# Mutating a nanobody against a fungal monooxygenase

Our target was an antibiotic biosynthesis monooxygenase from sordariomyceta.

Target sequence: MASTTTTTTTTKSGEPERALPNFYQMPGSATVFLEEAKVDVHAITIINTFVLKSSNEAELFLENWQRDSDFMRKQYGMLSTQLHRALGEASNMFVNVTQWESTKAFREAFHNPEFQMHLKNFPAGTHVYPVLLKKIAMPNACTA

Starting nanobody, numbered sequentially: EVQLVESGGGLVQAGGSLRLSCVASGITSNFNRAAWYRQPPGNERDWVATIWDGFTDYADSVKGRFTVSRDNAKNTLYLQMNSLEPEDTATYYCWDFDENIWGQGTLVTVSS

Every structure and binding outcome here was computed rather than measured.

## W52V/N100D

We began with W52V/N100D. The nanobody's W52, in CDR2, rested against target F23, L34 and F110, while N100, in CDR3, touched target K120.

The predicted outcome was a greatly destabilized complex. No reliable pose emerged, but valine was plausibly too small for that hydrophobic patch. The starting design remained the parent sequence, our best so far and the basis for comparison.

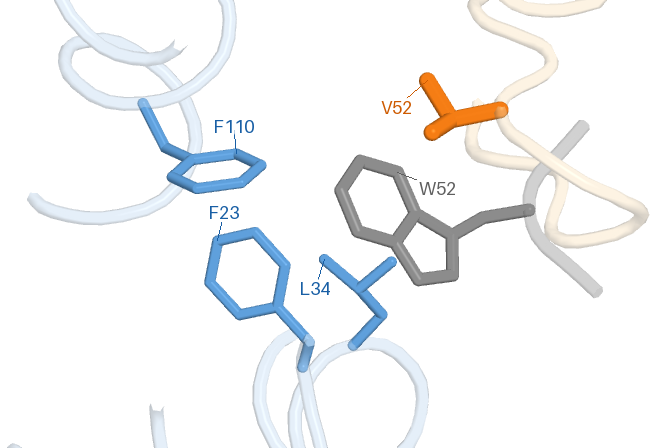
W52V is shown beside target F23, L34 and F110, with the old side chain gray, the new one orange and target residues blue. The close-ups each come from a single predicted structure, whose polar contacts are dashed; the text counts only contacts that most of the models share.

## R33I/W52G

Next came R33I/W52G. R33, in CDR1, only grazed target P21 and F23, and W52 covered the same hydrophobic patch.

Grafting these mutations onto the parent sequence sharply loosened its predicted grip, so we dropped them. Again the pose was uncertain. Losing the whole tryptophan side chain was the likelier cause, though neither mutation was tested alone.

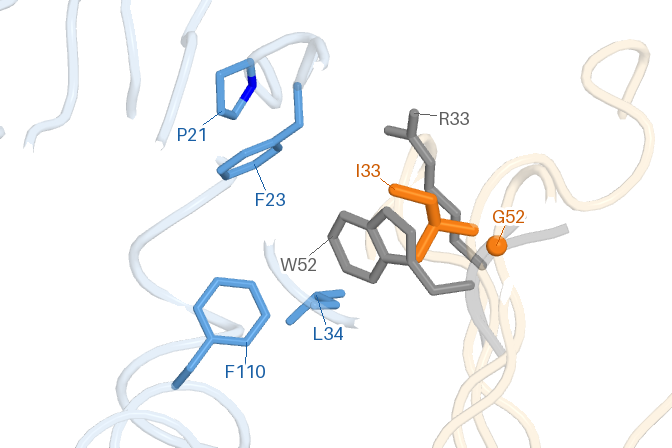
R33I/W52G is shown with target P21, F23, L34 and F110.

## W52L/F97L

W52L/F97L replaced two aromatics: W52, and F97 in CDR3, which lay against target L20, Q116 and L119.

With both leucines in place, the nanobody was predicted to bind more loosely, and the parent sequence stayed. L52 reached target F23 and F110 but missed L34, and L97 kept only Q116. The thinner packing probably outweighed gains elsewhere, including a hydrogen bond from nanobody D57 to target H111.

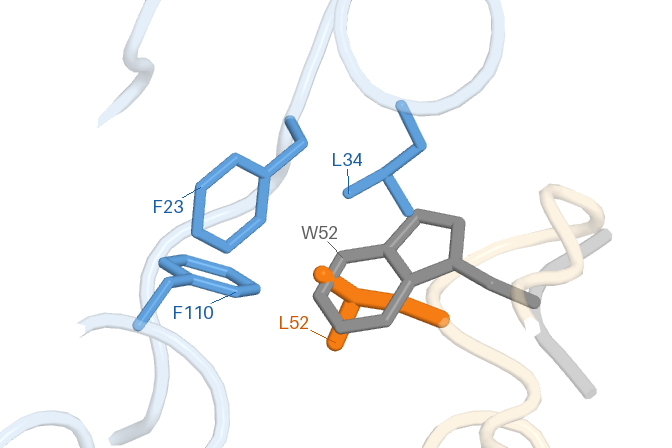
W52L is shown with target F23, L34 and F110.

## N32E/D57Y

In N32E/D57Y, N32 of CDR1 had no lasting target contact, whereas D57 of CDR2 touched target K38 and formed a salt bridge with R107.

The computed call was worse, and we kept neither mutation. E32 made no lasting contact either. Y57 met target L34, E35 and K38 and hydrogen-bonded to E35, but the salt bridge was gone, and nanobody F55 lost L34 and K38. The new contacts apparently did not repay those losses.

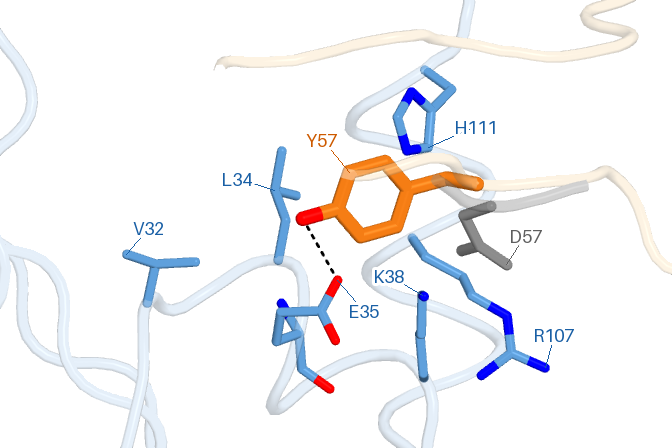
D57Y is shown with target V32, L34, E35, K38, R107 and H111.

## T50I/N100R

Then we had T50I/N100R. T50, in CDR2, both touched and hydrogen-bonded to target H111, and N100 sat against target K120.

This candidate's predicted affinity decreased, so the parent sequence stood. R100 gained a hydrogen bond to the target's K120 backbone, but I50, having no hydroxyl, lost the one to H111. That may have been the cost, along with a lost backbone bond from nanobody T56 to target K38.

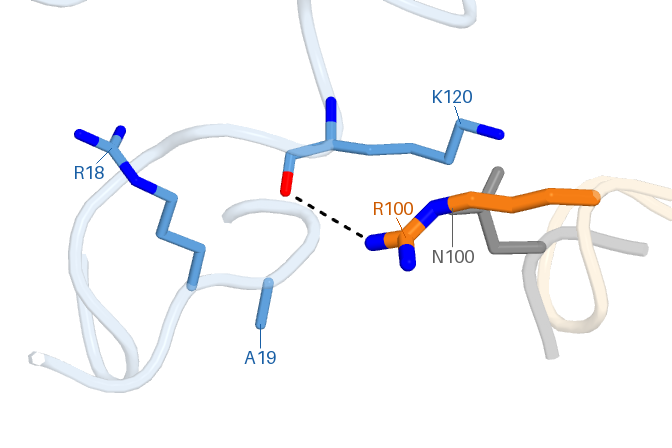
N100R is shown with target R18, A19 and K120.

## R33M/D98E

R33M/D98E changed two peripheral residues: R33 brushed target P21 and F23, and D98, in CDR3, brushed target L20.

In the models, this candidate bound about as favorably as the parent sequence, which we retained. M33 settled against target L20 while nanobody F97 lost it, perhaps an even trade. E98 still hardly reached L20.

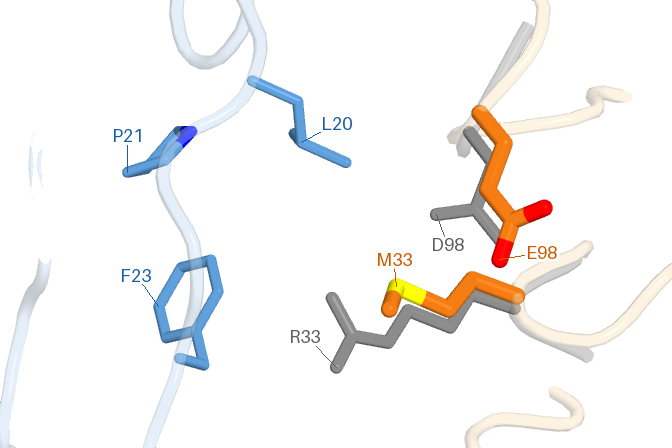
R33M/D98E is shown with target L20, P21 and F23.

## F55V/Y58S

Both mutations of F55V/Y58S fell in CDR2. F55 leaned on the target helix at L34, E35 and K38, and Y58 used its backbone to hydrogen-bond to target R107.

The predicted outcome was a more stable complex, and this candidate became the parent sequence. V55 kept L34 and E35, and S58 kept the backbone bond. Neither ring seemed necessary, but the contacts did not explain the gain or say which mutation supplied it.

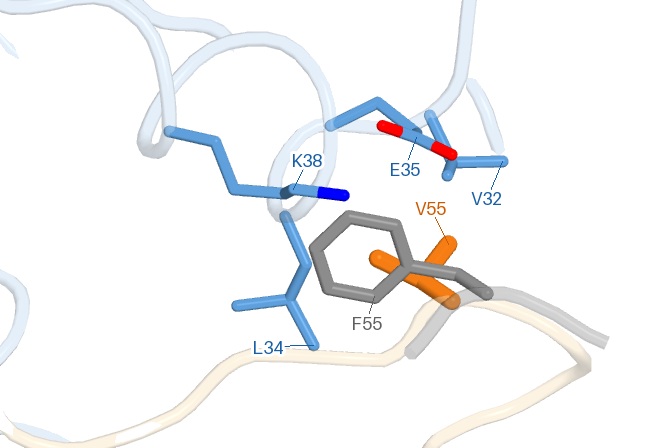
F55V is shown with target V32, L34, E35 and K38.

## T50S

T50S removed just a methyl group from the threonine that touched and hydrogen-bonded to target H111.

Grafting it onto the parent sequence improved the predicted grip, and we carried it forward. Here we could credit a single mutation. Serine preserved the hydrogen bond with less packing, suggesting that a hydroxyl with little bulk suited the space beside H111.

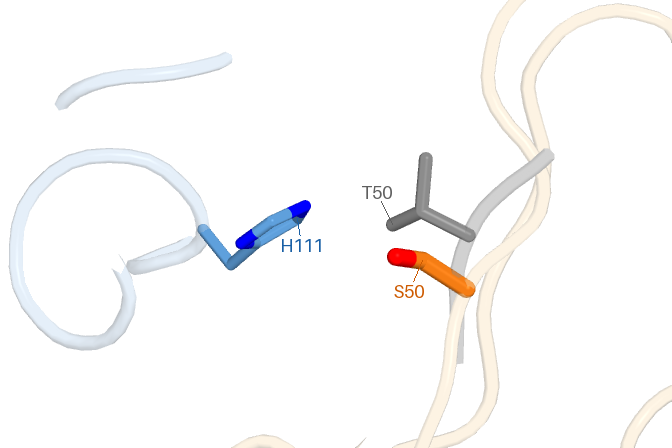
T50S is shown with target H111.

## R33K/W52F

R33K/W52F met a somewhat rearranged interface: R33 now touched target L20, and W52 lay against target L20, L34, Q116 and L119.

With these substitutions, the nanobody was predicted to bind far more loosely, so we discarded them. K33 kept L20, and F52 contacted target F23, L34, F110 and L119. However, nanobody F97 and D98 lost their backbone hydrogen bonds to target K120. The smaller ring may have seated the nanobody differently, though lysine could have contributed.

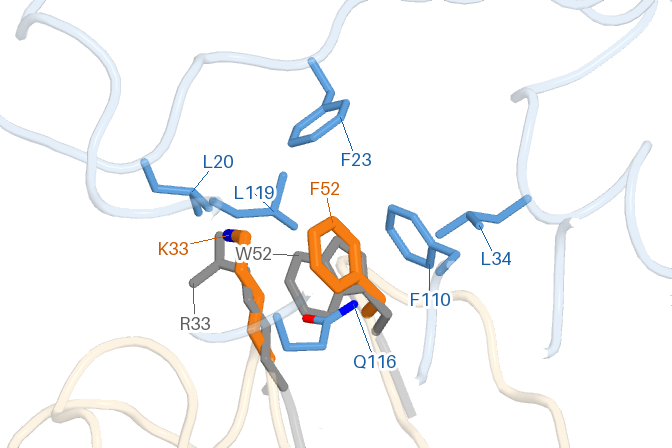
R33K/W52F is shown with target L20, F23, L34, F110, Q116 and L119.

## R33H/F97L

For R33H/F97L, R33 again started against target L20. F97 touched target L20, Q116, L119 and K120, with a backbone hydrogen bond to K120.

The computed call was better, giving us a new parent sequence. H33 kept L20, while L97 met Q116, M117 and K120 and retained the backbone bond. Nanobody W52 regained target F23, and W95 picked up P113. F97L had earlier fared poorly alongside W52L; with tryptophan present, leucine may have let its neighbors settle, although histidine could share the credit.

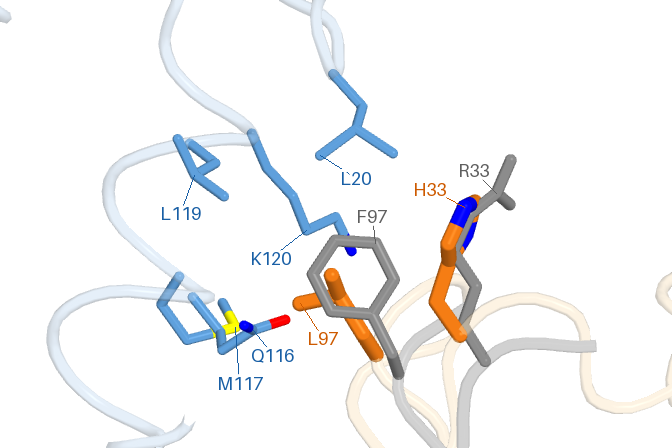
R33H/F97L is shown with target L20, Q116, M117, L119 and K120.

## S50A/L97E

S50A/L97E altered the serine hydrogen-bonded to target H111 and the leucine lying along target Q116, M117 and K120.

Predicted affinity decreased steeply, and the parent sequence stayed. The model found no dependable pose. Alanine removed the hydroxyl and glutamate put a charge at a largely nonpolar contact, so either could have been responsible.

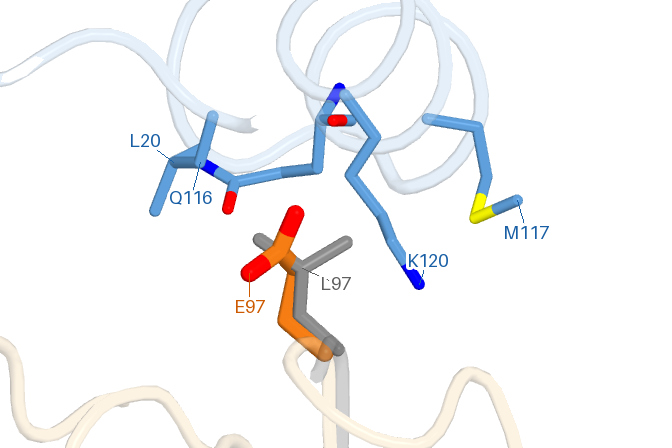
L97E, laid onto the parent's pose, is shown with target L20, Q116, M117 and K120.

## H33Y/D57K

In H33Y/D57K, H33 had touched target L20, while D57 lay against target K38 and paired with R107.

This candidate was modelled to bind far less favorably than the parent sequence and was set aside. It had no trustworthy pose, but lysine between two positive target residues would presumably turn attraction into repulsion. The tyrosine's effect remained unknown.

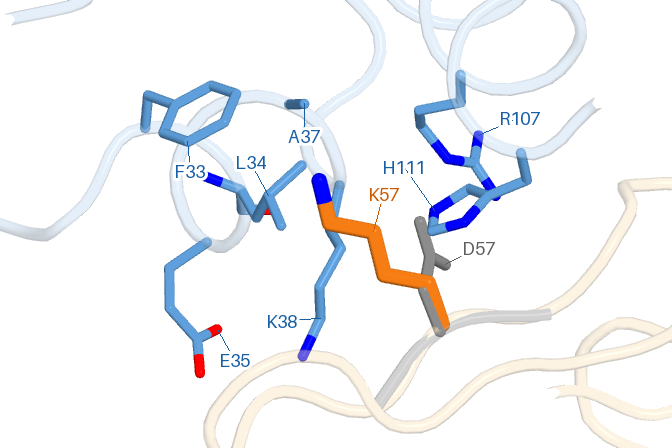
D57K, laid onto the parent's pose, is shown with target F33, L34, E35, A37, K38, R107 and H111.

## W52D/E99Q

We then turned to W52D/E99Q. W52 nestled among target L20, F23, L34 and F110, and E99, in CDR3, only skimmed target K120.

The predicted outcome was severe destabilization, so neither mutation was kept. With no convincing pose to inspect, we could only infer that a small, charged aspartate was a poor match for those hydrophobic side chains.

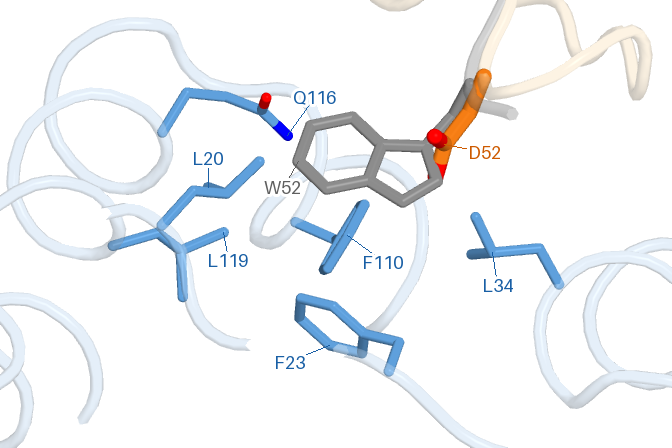
W52D, laid onto the parent's pose, is shown with target L20, F23, L34, F110, Q116 and L119.

## V55G/D98E

V55G/D98E changed V55, which rested on target L34 and E35, and D98, whose backbone hydrogen-bonded to target K120.

Grafting this pair onto the parent sequence greatly loosened its predicted grip, and we left it behind. E98 kept the backbone bond, but G55 scarcely reached E35 and lost L34. The nanobody's W47, W52 and W95 also shed contacts. Position 55 probably needed some side chain, even if a ring was dispensable.

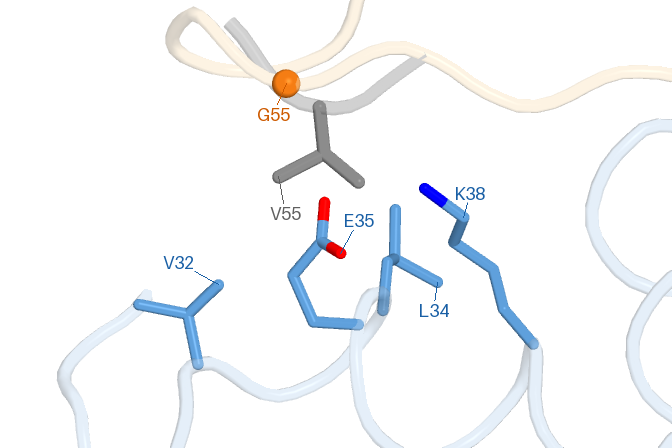
V55G is shown with target V32, L34, E35 and K38.

## L97F/N100M

L97F/N100M put phenylalanine back in CDR3. L97 had contacted target Q116, M117 and K120, including the backbone bond, and N100 had touched target M117.

With both changes, the nanobody was predicted to bind much more loosely, and the parent sequence held. F97 kept only Q116, M100 shifted to K120, and nanobody W52 lost target L20. The added bulk may have displaced the loop, but we could not separate the two mutations.

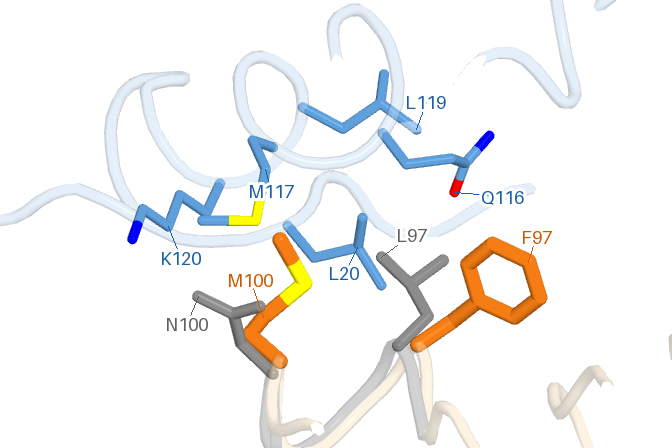
L97F/N100M, with the old binder laid onto the new pose, is shown with target L20, Q116, M117, L119 and K120.

## What this target wanted from a binder

The best design carried R33H/T50S/F55V/Y58S/F97L. It was predicted to bind far better than the start, with a confidently modelled interface.

Final sequence: EVQLVESGGGLVQAGGSLRLSCVASGITSNFNHAAWYRQPPGNERDWVASIWDGVTDSADSVKGRFTVSRDNAKNTLYLQMNSLEPEDTATYYCWDLDENIWGQGTLVTVSS

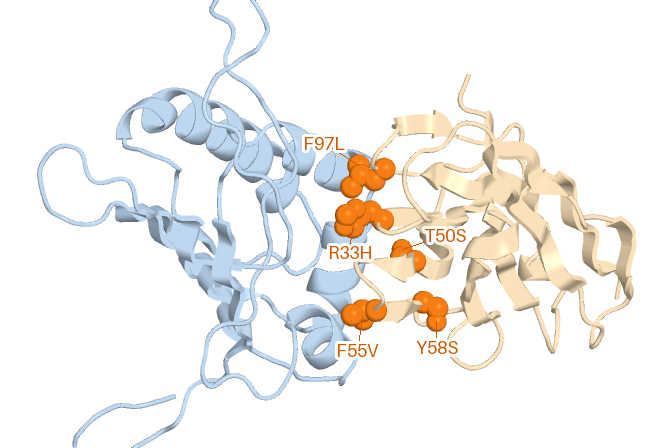
The whole final complex is shown with the target pale blue, the binder pale orange and side chains that differ from the start as orange spheres.

The predictions favored tryptophan at nanobody position 52, against target L20, F23, L34 and F110. Every candidate replacing it fared worse, though each carried another mutation. They also favored a small hydroxyl at 50 for target H111, an acid at 57 beside target K38 and R107, and compact hydrophobic residues at 55, for target L34 and E35, and at 97, for target Q116, M117 and K120. Histidine at 33 and serine at 58 were accommodated, with their individual contributions unresolved.

Untested nanobody residues supplied further support. Y37 and W47 met target H111, W95 and W102 met P113, and D60 formed salt bridges with K104 and R107.

The predictions argued against shrinking 52, removing the hydroxyl at 50, stripping 55 to glycine, replacing the acid at 57, or putting charge at 52 or 97.